A nanobody against the beta subunit of phenylalanine–tRNA ligase

The surface covered by this nanobody is formed by two helices and their neighbouring loops, with acidic, basic and nonpolar side chains close together. It belongs to the beta subunit of phenylalanine–tRNA ligase from Bacillota, of which the sequence shown may be a single domain. All structures and changes in binding described here come from computation, not experiment.

Target sequence: MKGRVYVAVLDMPAIVPLTSFARKFTGIAKFPAVTRDLSMVVPKEIQAGDIEKMIRQRGGKILESVKLFDLYEGDQVKEGCKSIAYSLAFRDMEKTLSDDEVGAAMKKILNGLQGMNIELRS

Starting nanobody: QVQLVESGGGLVQAGGSLRLSCTASGYSIRNLQMAWYRQAPGKERELVAAIYTNDFIIYADSVKGRFTISRDNTKNTVSLQMDSLKPEDTAVYYCNARKRDRRTGRLIDFWGQGTQVTVSS

Predicted starting complex, target first:
Amino acid sequence: MKGRVYVAVLDMPAIVPLTSFARKFTGIAKFPAVTRDLSMVVPKEIQAGDIEKMIRQRGGKILESVKLFDLYEGDQVKEGCKSIAYSLAFRDMEKTLSDDEVGAAMKKILNGLQGMNIELRS
Amino acid sequence: QVQLVESGGGLVQAGGSLRLSCTASGYSIRNLQMAWYRQAPGKERELVAAIYTNDFIIYADSVKGRFTISRDNTKNTVSLQMDSLKPEDTAVYYCNARKRDRRTGRLIDFWGQGTQVTVSS
């Protein structure tokens, strides 16, 4: 996994002295985000916004973003259903998240989705 | 197997309120997805509100802020409080229960017979 790298500052043009740039950023350094994808098959009557609401409710404070990146309603999906995929980004502003912390948040999200009779893909 | 009986429908003036009730028998609603659908003449049946086994709730956009779904597991009853009713809410309202069939893994829907709600202008 390619996480956020503080070295990304080194790829910037040298318009600002590195010591000044580093000093400016030390008070706002960000820890890496951890990303996870969810793919699911849902009944057509369930709107993507309602699924996003469930994901945000269950993902807790470390869930930074929920982005829909694929929506398919064609013939390859079960009749009456659609396929939806989300990219989730997790981040804590005070530390690097462990796999266990992200896994716990994901478990809560997956349990919520199972309670909605949603079929998870792969 | 699961039987659903709706009540509480009727005629009401626009701006008024009604409370629909659905009593289930043969199965505990605690383990069921429960929902209200409605069907107006000449239209397809549409979801109004659903309450899931984990208490997550969704509403159709047309009823958000006006309708409230709730359930009482001890009475095995799901209710729909309908406030600020409009003529466009006129429809037959159906109680729906959904469970997973243990033999096939498929979802099974059970439907009530429906209760008429008529909102006059």
């Amino acid at each position: 996994m390619k996480g956020r790298v503080y070295v990304a500052v080194l790829d910037m043009p040298a318009i600002v002295p590195l010591t000044s740039f580093a000093r400016k950023f030390t008070g706002i350094a960000k820890f890496p985000a951890v990303t996870r994808d969810l793919s699911m098959v849902v009944p057509k009557e369930i709107q993507a916004g309602d699924i996003e609401k469930m994901i945000r409710q269950r993902g807790g404070k470390i869930l930074e973003s929920v982005k829909l990146f694929d929506l398919y309603e064609g013939d390859q999906v079960k009749e009456g259903c659609k396929s939806i995929a989300y990219s989730l980004a997790f981040r804590d502003m005070e530390k690097t998240l462990s796999d266990d912390e992200v896994g716990a948040a994901m478990k809560k999200i997956l349990n919520g989705l199972q309670g909605m009779n949603i079929e998870l893909r792969s | 197997q699961v039987q659903l009986v709706e009540s509480g429908g009727g005629l009401v003036q626009a701006g008024g309120s009604l409370r629909l009730s659905c009593t289930a028998s043969g199965y505990s609603i605690r383990n069921l997805q429960m929902a209200w659908y409605r069907q107006a003449p000449g239209k397809e049946r549409e979801l109004v509100a659903a309450i899931y086994t984990n208490d997550f709730i969704i509403y159709a956009d047309s009823v958000k802020g006006r309708f409230t779904i709730s359930r009482d597991n001890t009475k095995n009853t799901v209710s729909l409080q309908m406030d600020s009713l409009k003529p466009e809410d006129t429809a037959v309202y159906y109680c729906n229960a959904r469970k997973r069939d243990r033999r096939t893994g498929r979802l099974i829907d059970f439907w009530g017979q429906g209760t008429q709600v008529t909102v006059s202008s």

Numbering runs sequentially along each chain, without an antibody scheme. Substitutions are always in the binder, and each design is compared with the parent sequence, the best found up to that point.

The first design, F56K/L107K, is expected to be a much weaker binder than the starting nanobody. In the parent, F56 of CDR2 lies against target K53, M54 and M116, while L107 of CDR3 rests on target N117. With lysine at both positions, the binder cannot be placed reliably. Two nonpolar contacts have become charged, one beside a target lysine, and either could account for the loss.

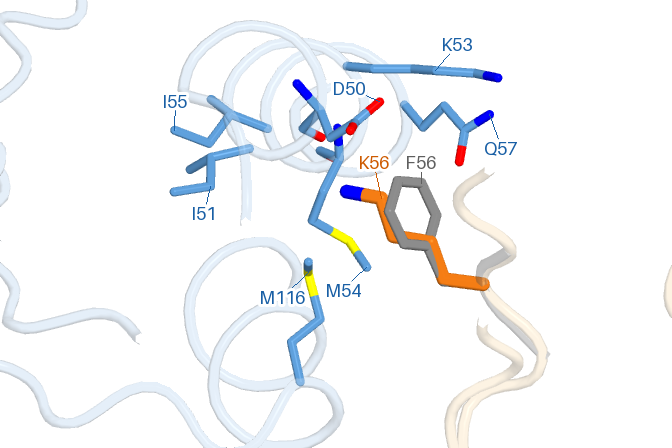
F56K, overlaid on the parent pose near target K53, M54 and M116, with the old side chain gray, the new one orange and target residues blue. Dashes in these pictures mark polar contacts in a single prediction; the text counts only contacts that most of the models share.

With Y52W/I58T, predicted binding is far weaker. Both positions are in CDR2, where Y52 covers target G115 and M116 and I58 leans on target D50. The variant has no dependable bound structure. Tryptophan may be too large for the space against the helix, and threonine offers less nonpolar surface than isoleucine.

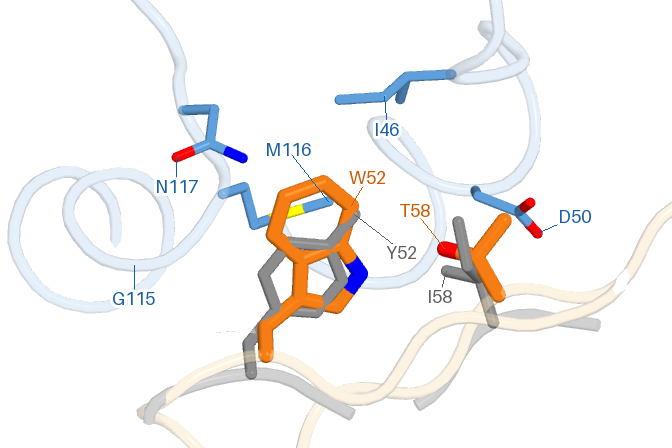
Y52W/I58T beside target D50, G115 and M116.

N31S/G105R outperforms the parent in silico. Position 31 in CDR1 makes no consistent contact as either asparagine or serine. In CDR3, G105 also has none, but the new arginine just reaches target E119, and the binder's unchanged R100 gains a salt bridge to that glutamate. Added positive charge near an acidic residue is a plausible explanation, although neither substitution is tested alone. Both enter the parent sequence.

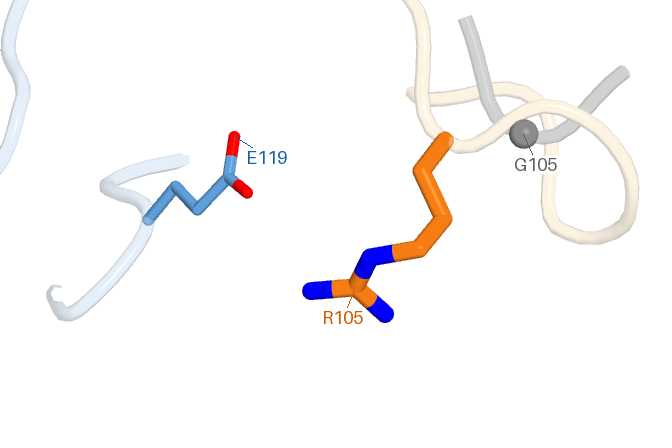
G105R with target E119.

Y52I/L107V is far inferior by the score. The parent sets Y52 against target M116 and L107 against target N117, and the variant finds no well-defined position on the target. Both replacements are hydrophobic, but they are smaller and branch close to the backbone, so they may fail to reach these adjacent target residues.

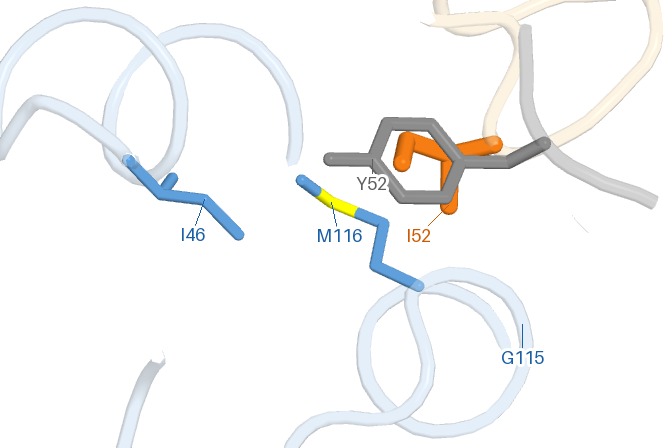
Y52I on the parent pose, near target I46, G115 and M116.

The design Y52L/F56W underperforms badly in silico. It removes the ring that meets target M116 from position 52 and enlarges the one at 56, which in this parent touches target K53, M54, Q57 and M116. No trustworthy complex emerges. Shifting bulk between these CDR2 positions may spoil a fit that depends on shape as well as hydrophobicity.

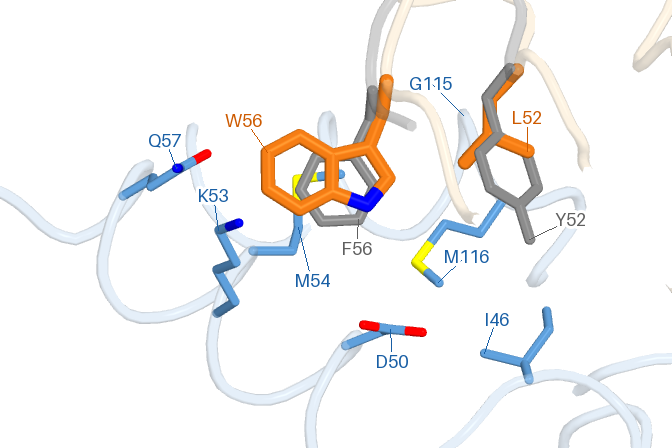
Y52L/F56W among target K53, M54, Q57 and M116.

Predicted binding falls steeply with N54Y/R105H. N54 in CDR2 hydrogen-bonds to the backbone of target G112 and sits against target G115, while R105 grazes target E119. The variant's placement is uncertain. Glycines leave a helix backbone accessible to a short amide, whereas tyrosine probably cannot make the same bond in the same space. Histidine also gives up most of the positive charge at 105.

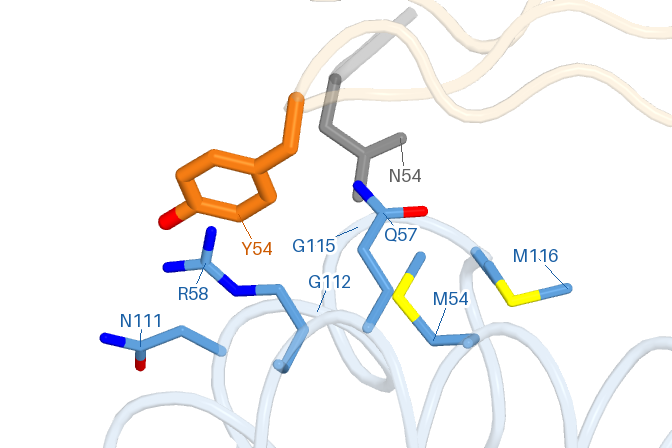
N54Y near target G112 and G115.

I58H/R105H is expected to bind much more weakly. The parent's I58 contact with target D50 and light R105 contact with target E119 give way to an unresolved binding mode. A polar ring may fit poorly where isoleucine sits, but R105H is shared with the preceding design and could contribute to both results.

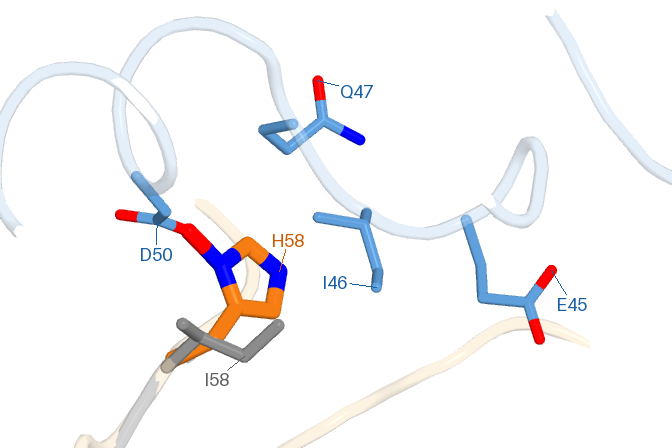
I58H near target Q47 and D50.

For F56I/R98S, the score is far inferior to the parent's. F56 spans residues from both target helices, and R98 in CDR3 forms a salt bridge with target E45. The altered binder has no convincing orientation. Isoleucine lacks the broad face of a ring and serine cannot supply a countercharge, so two separate attachments are probably weakened together.

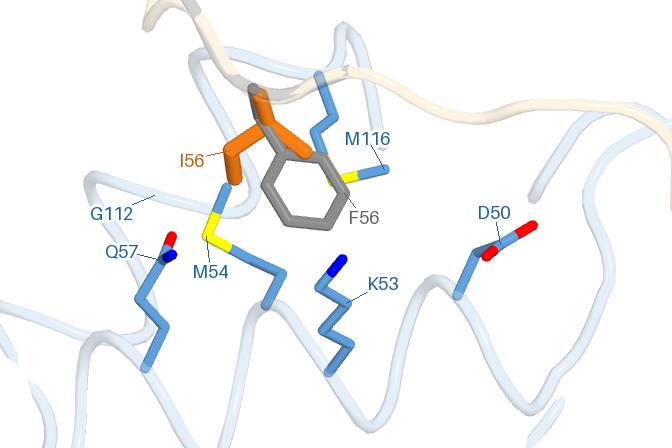
F56I on the parent pose, near target K53, M54, Q57 and M116.

With Y52F/T53L, predicted binding is stronger. F52 keeps the contact with target M116, so the tyrosine hydroxyl appears dispensable. Next to it in CDR2, T53 only brushes target G115, whereas L53 makes a backbone-to-backbone hydrogen bond with it. Because that bond does not use the side chain, leucine presumably acts by letting the loop settle differently. A close approach between the binder's R100 and target K78, both positive, also disappears. The gain cannot be divided between the substitutions, and both are carried into the parent sequence.

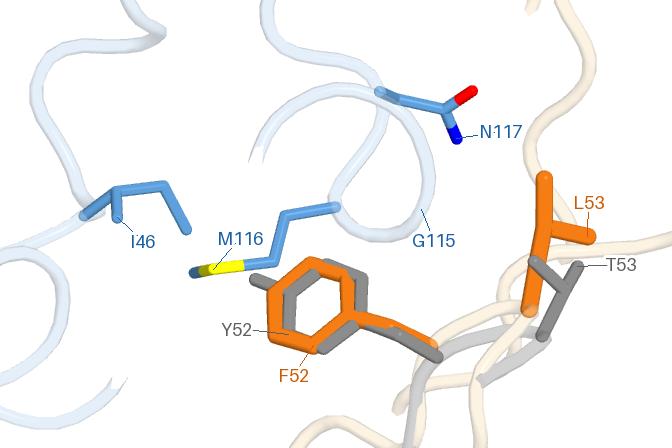
Y52F/T53L beside target G115, M116 and N117.

F56V/R106G is expected to be a far weaker binder. The parent's F56 makes extensive helix contacts, while R106 in CDR3 only skims target K78, and the variant cannot be positioned with confidence. Valine is probably too small to cover the helical patch. Any benefit from removing a positive charge near a lysine is not enough to compensate.

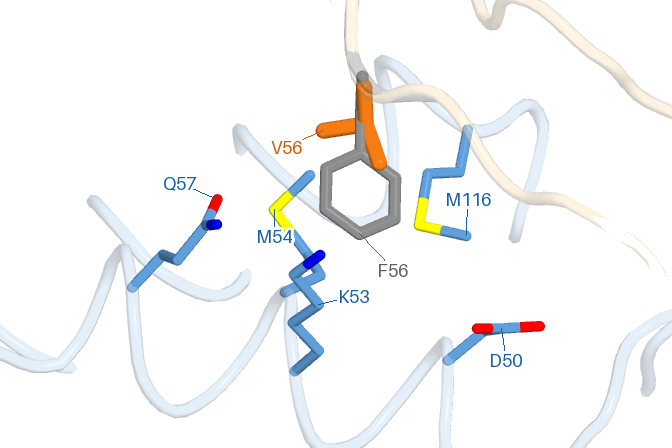
F56V on the parent pose, near target K53, M54 and M116.

By the score, F52L/L53H is greatly inferior. It alters the ring against target M116 and the residue whose backbone binds target G115, leaving no reliable interface to inspect. Histidine can in principle form the same backbone bond. The result agrees with earlier losses on placing an aliphatic residue at 52, though histidine may share responsibility.

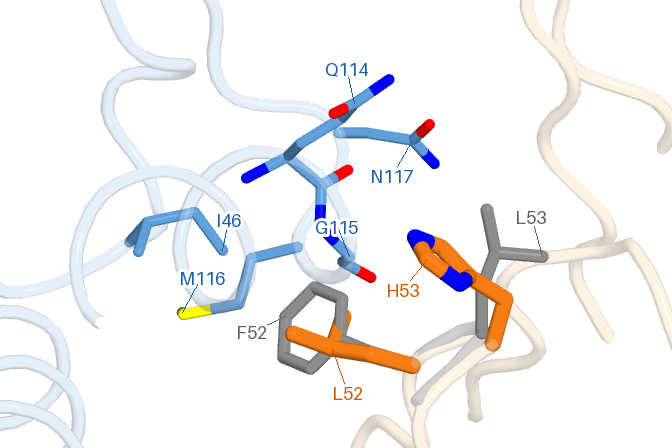
F52L/L53H on the parent pose, near target G115 and M116.

L53T/F56Y underperforms the parent by a wide margin in silico. The first substitution restores the threonine that lacked the backbone bond to target G115, and the second adds a hydroxyl to the ring on target M54 and M116. The binding mode becomes indeterminate. Since earlier parents form a modelled complex with T53, suspicion falls more on the hydroxyl, which may be crowded or poorly solvated there.

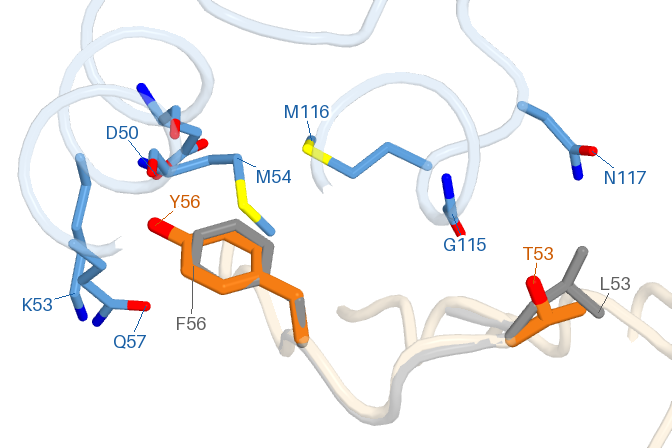
L53T/F56Y on the parent pose, near target M54, G115 and M116.

Q33L/R100Q gives much weaker predicted binding. Q33 in CDR1 hydrogen-bonds to target N117, while R100 binds the backbone of that residue and lies along target E119, forming a salt bridge. No stable placement is found for the variant. Leucine has no side-chain hydrogen-bonding groups and glutamine has no charge, so the pair probably dismantles much of the polar network on this loop.

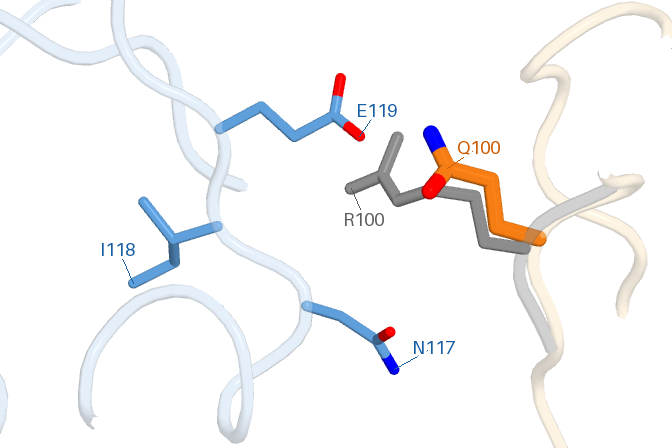
R100Q on the parent pose, beside target N117, I118 and E119.

L53P/R106G is expected to be a weaker binder. The complex remains defined, but P53 only grazes target G115 and the backbone hydrogen bond is gone. Proline lacks an amide hydrogen and restricts the loop, either of which could explain that change. G106 stays at the fringe of target K78, as arginine did. The pose survives R106G here, which suggests that valine was the larger problem in F56V/R106G.

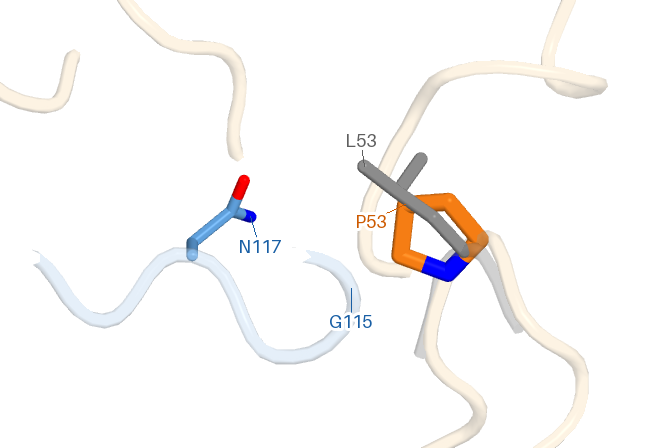
L53P beside target G115 and N117.

Predicted binding is far weaker for R98P/L107G. These CDR3 substitutions remove the side chains that pair with target E45 and rest on target N117, and no credible bound arrangement remains. Proline and glycine also have unusual backbone preferences, so the loop may lose its shape along with its contacts.

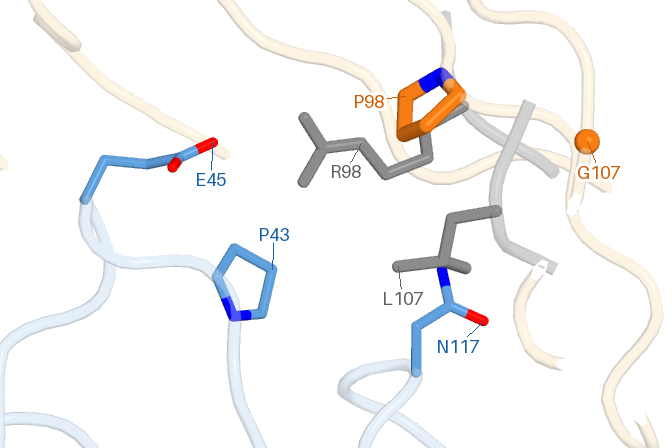
R98P/L107G on the parent pose, near target P43, E45 and N117.

In silico, L53R/I58P falls far below the parent. L53 provides the backbone bond to target G115 and I58 the contact with target D50, but the variant's contacts cannot be assigned reliably. Proline may distort the end of CDR2, while arginine brings a long, charged side chain to a closely fitted spot. Their effects are not separable.

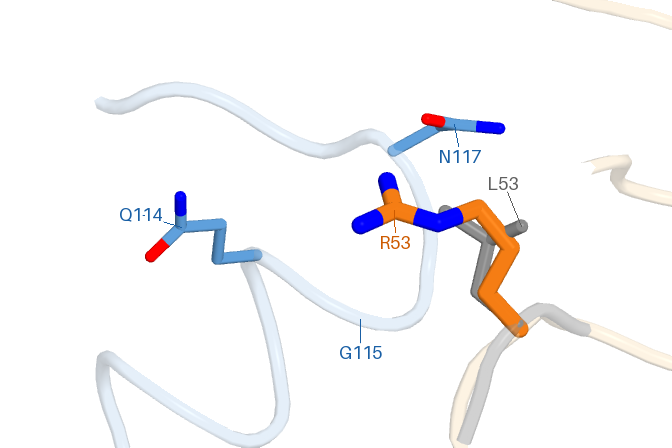
L53R on the parent pose, near target Q114, G115 and N117.

N54I/F56L is markedly inferior by the score. Isoleucine cannot reproduce the side-chain hydrogen bond from N54 to target G112, and leucine offers less surface than F56 to target K53, M54, Q57 and M116. The model again settles on no clear complex. Remaining or becoming hydrophobic seems insufficient at these positions.

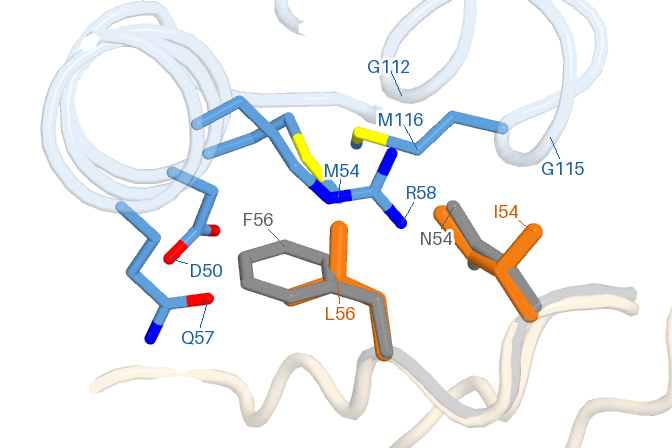
N54I/F56L on the parent pose, near target M54, G112, G115 and M116.

F52Y/L107F is expected to bind far more weakly. The pose persists, with Y52 still on target M116 and F107 touching target P43 as well as N117, while the binder's F56 loses its contact with target Q57. The larger ring at 107 may shift the binder, and the restored hydroxyl may also cost something, but these modest contact changes do not explain so large a decline.

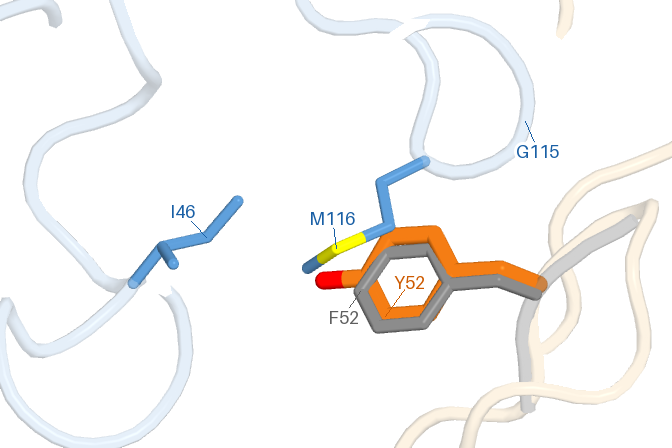
F52Y near target I46, G115 and M116.

The best design overall carries N31S/Y52F/T53L/G105R. Its predicted binding is much stronger than that of the starting nanobody, and its interface is modelled with moderate confidence. In this complex R105 joins R100 in forming a salt bridge to target E119.

Final nanobody: QVQLVESGGGLVQAGGSLRLSCTASGYSIRSLQMAWYRQAPGKERELVAAIFLNDFIIYADSVKGRFTISRDNTKNTVSLQMDSLKPEDTAVYYCNARKRDRRTRRLIDFWGQGTQVTVSS

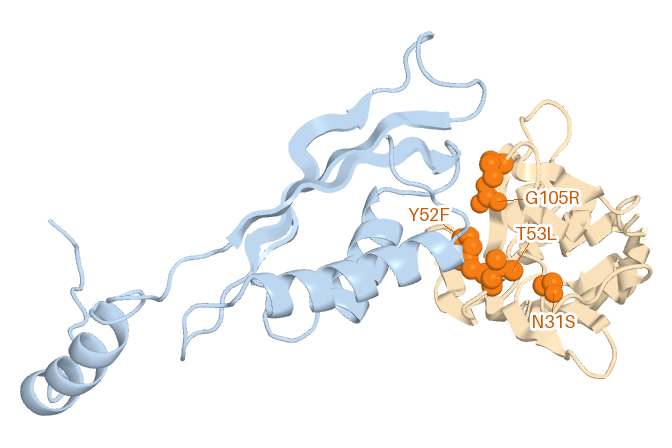
The final complex, with the target pale blue, the binder pale orange and side chains that differ from the start as orange spheres.

On the target's helices, the predictions favor a closely fitted CDR2: phenylalanine at 56 over target K53, M54, Q57 and M116, phenylalanine at 52 against target M116, and isoleucine at 58 by target D50. Leucine at 53 and asparagine at 54 accompany hydrogen bonds to the backbone of target G115 and G112. The target's loops call for positive charge and hydrogen bonds, with the binder's R98 and framework Y37 on target E45, R100 and R105 on target E119, and Q33 on target N117, which also takes a leucine at 107.

The predictions disfavor aliphatic or oversized residues at 52, every tested replacement at 54, 56, 58 and 107, proline at 53, and loss of the arginines facing target glutamates. Because substitutions are always paired, these preferences are inferences about individual positions, and they are best supported where different pairs agree, above all at F56.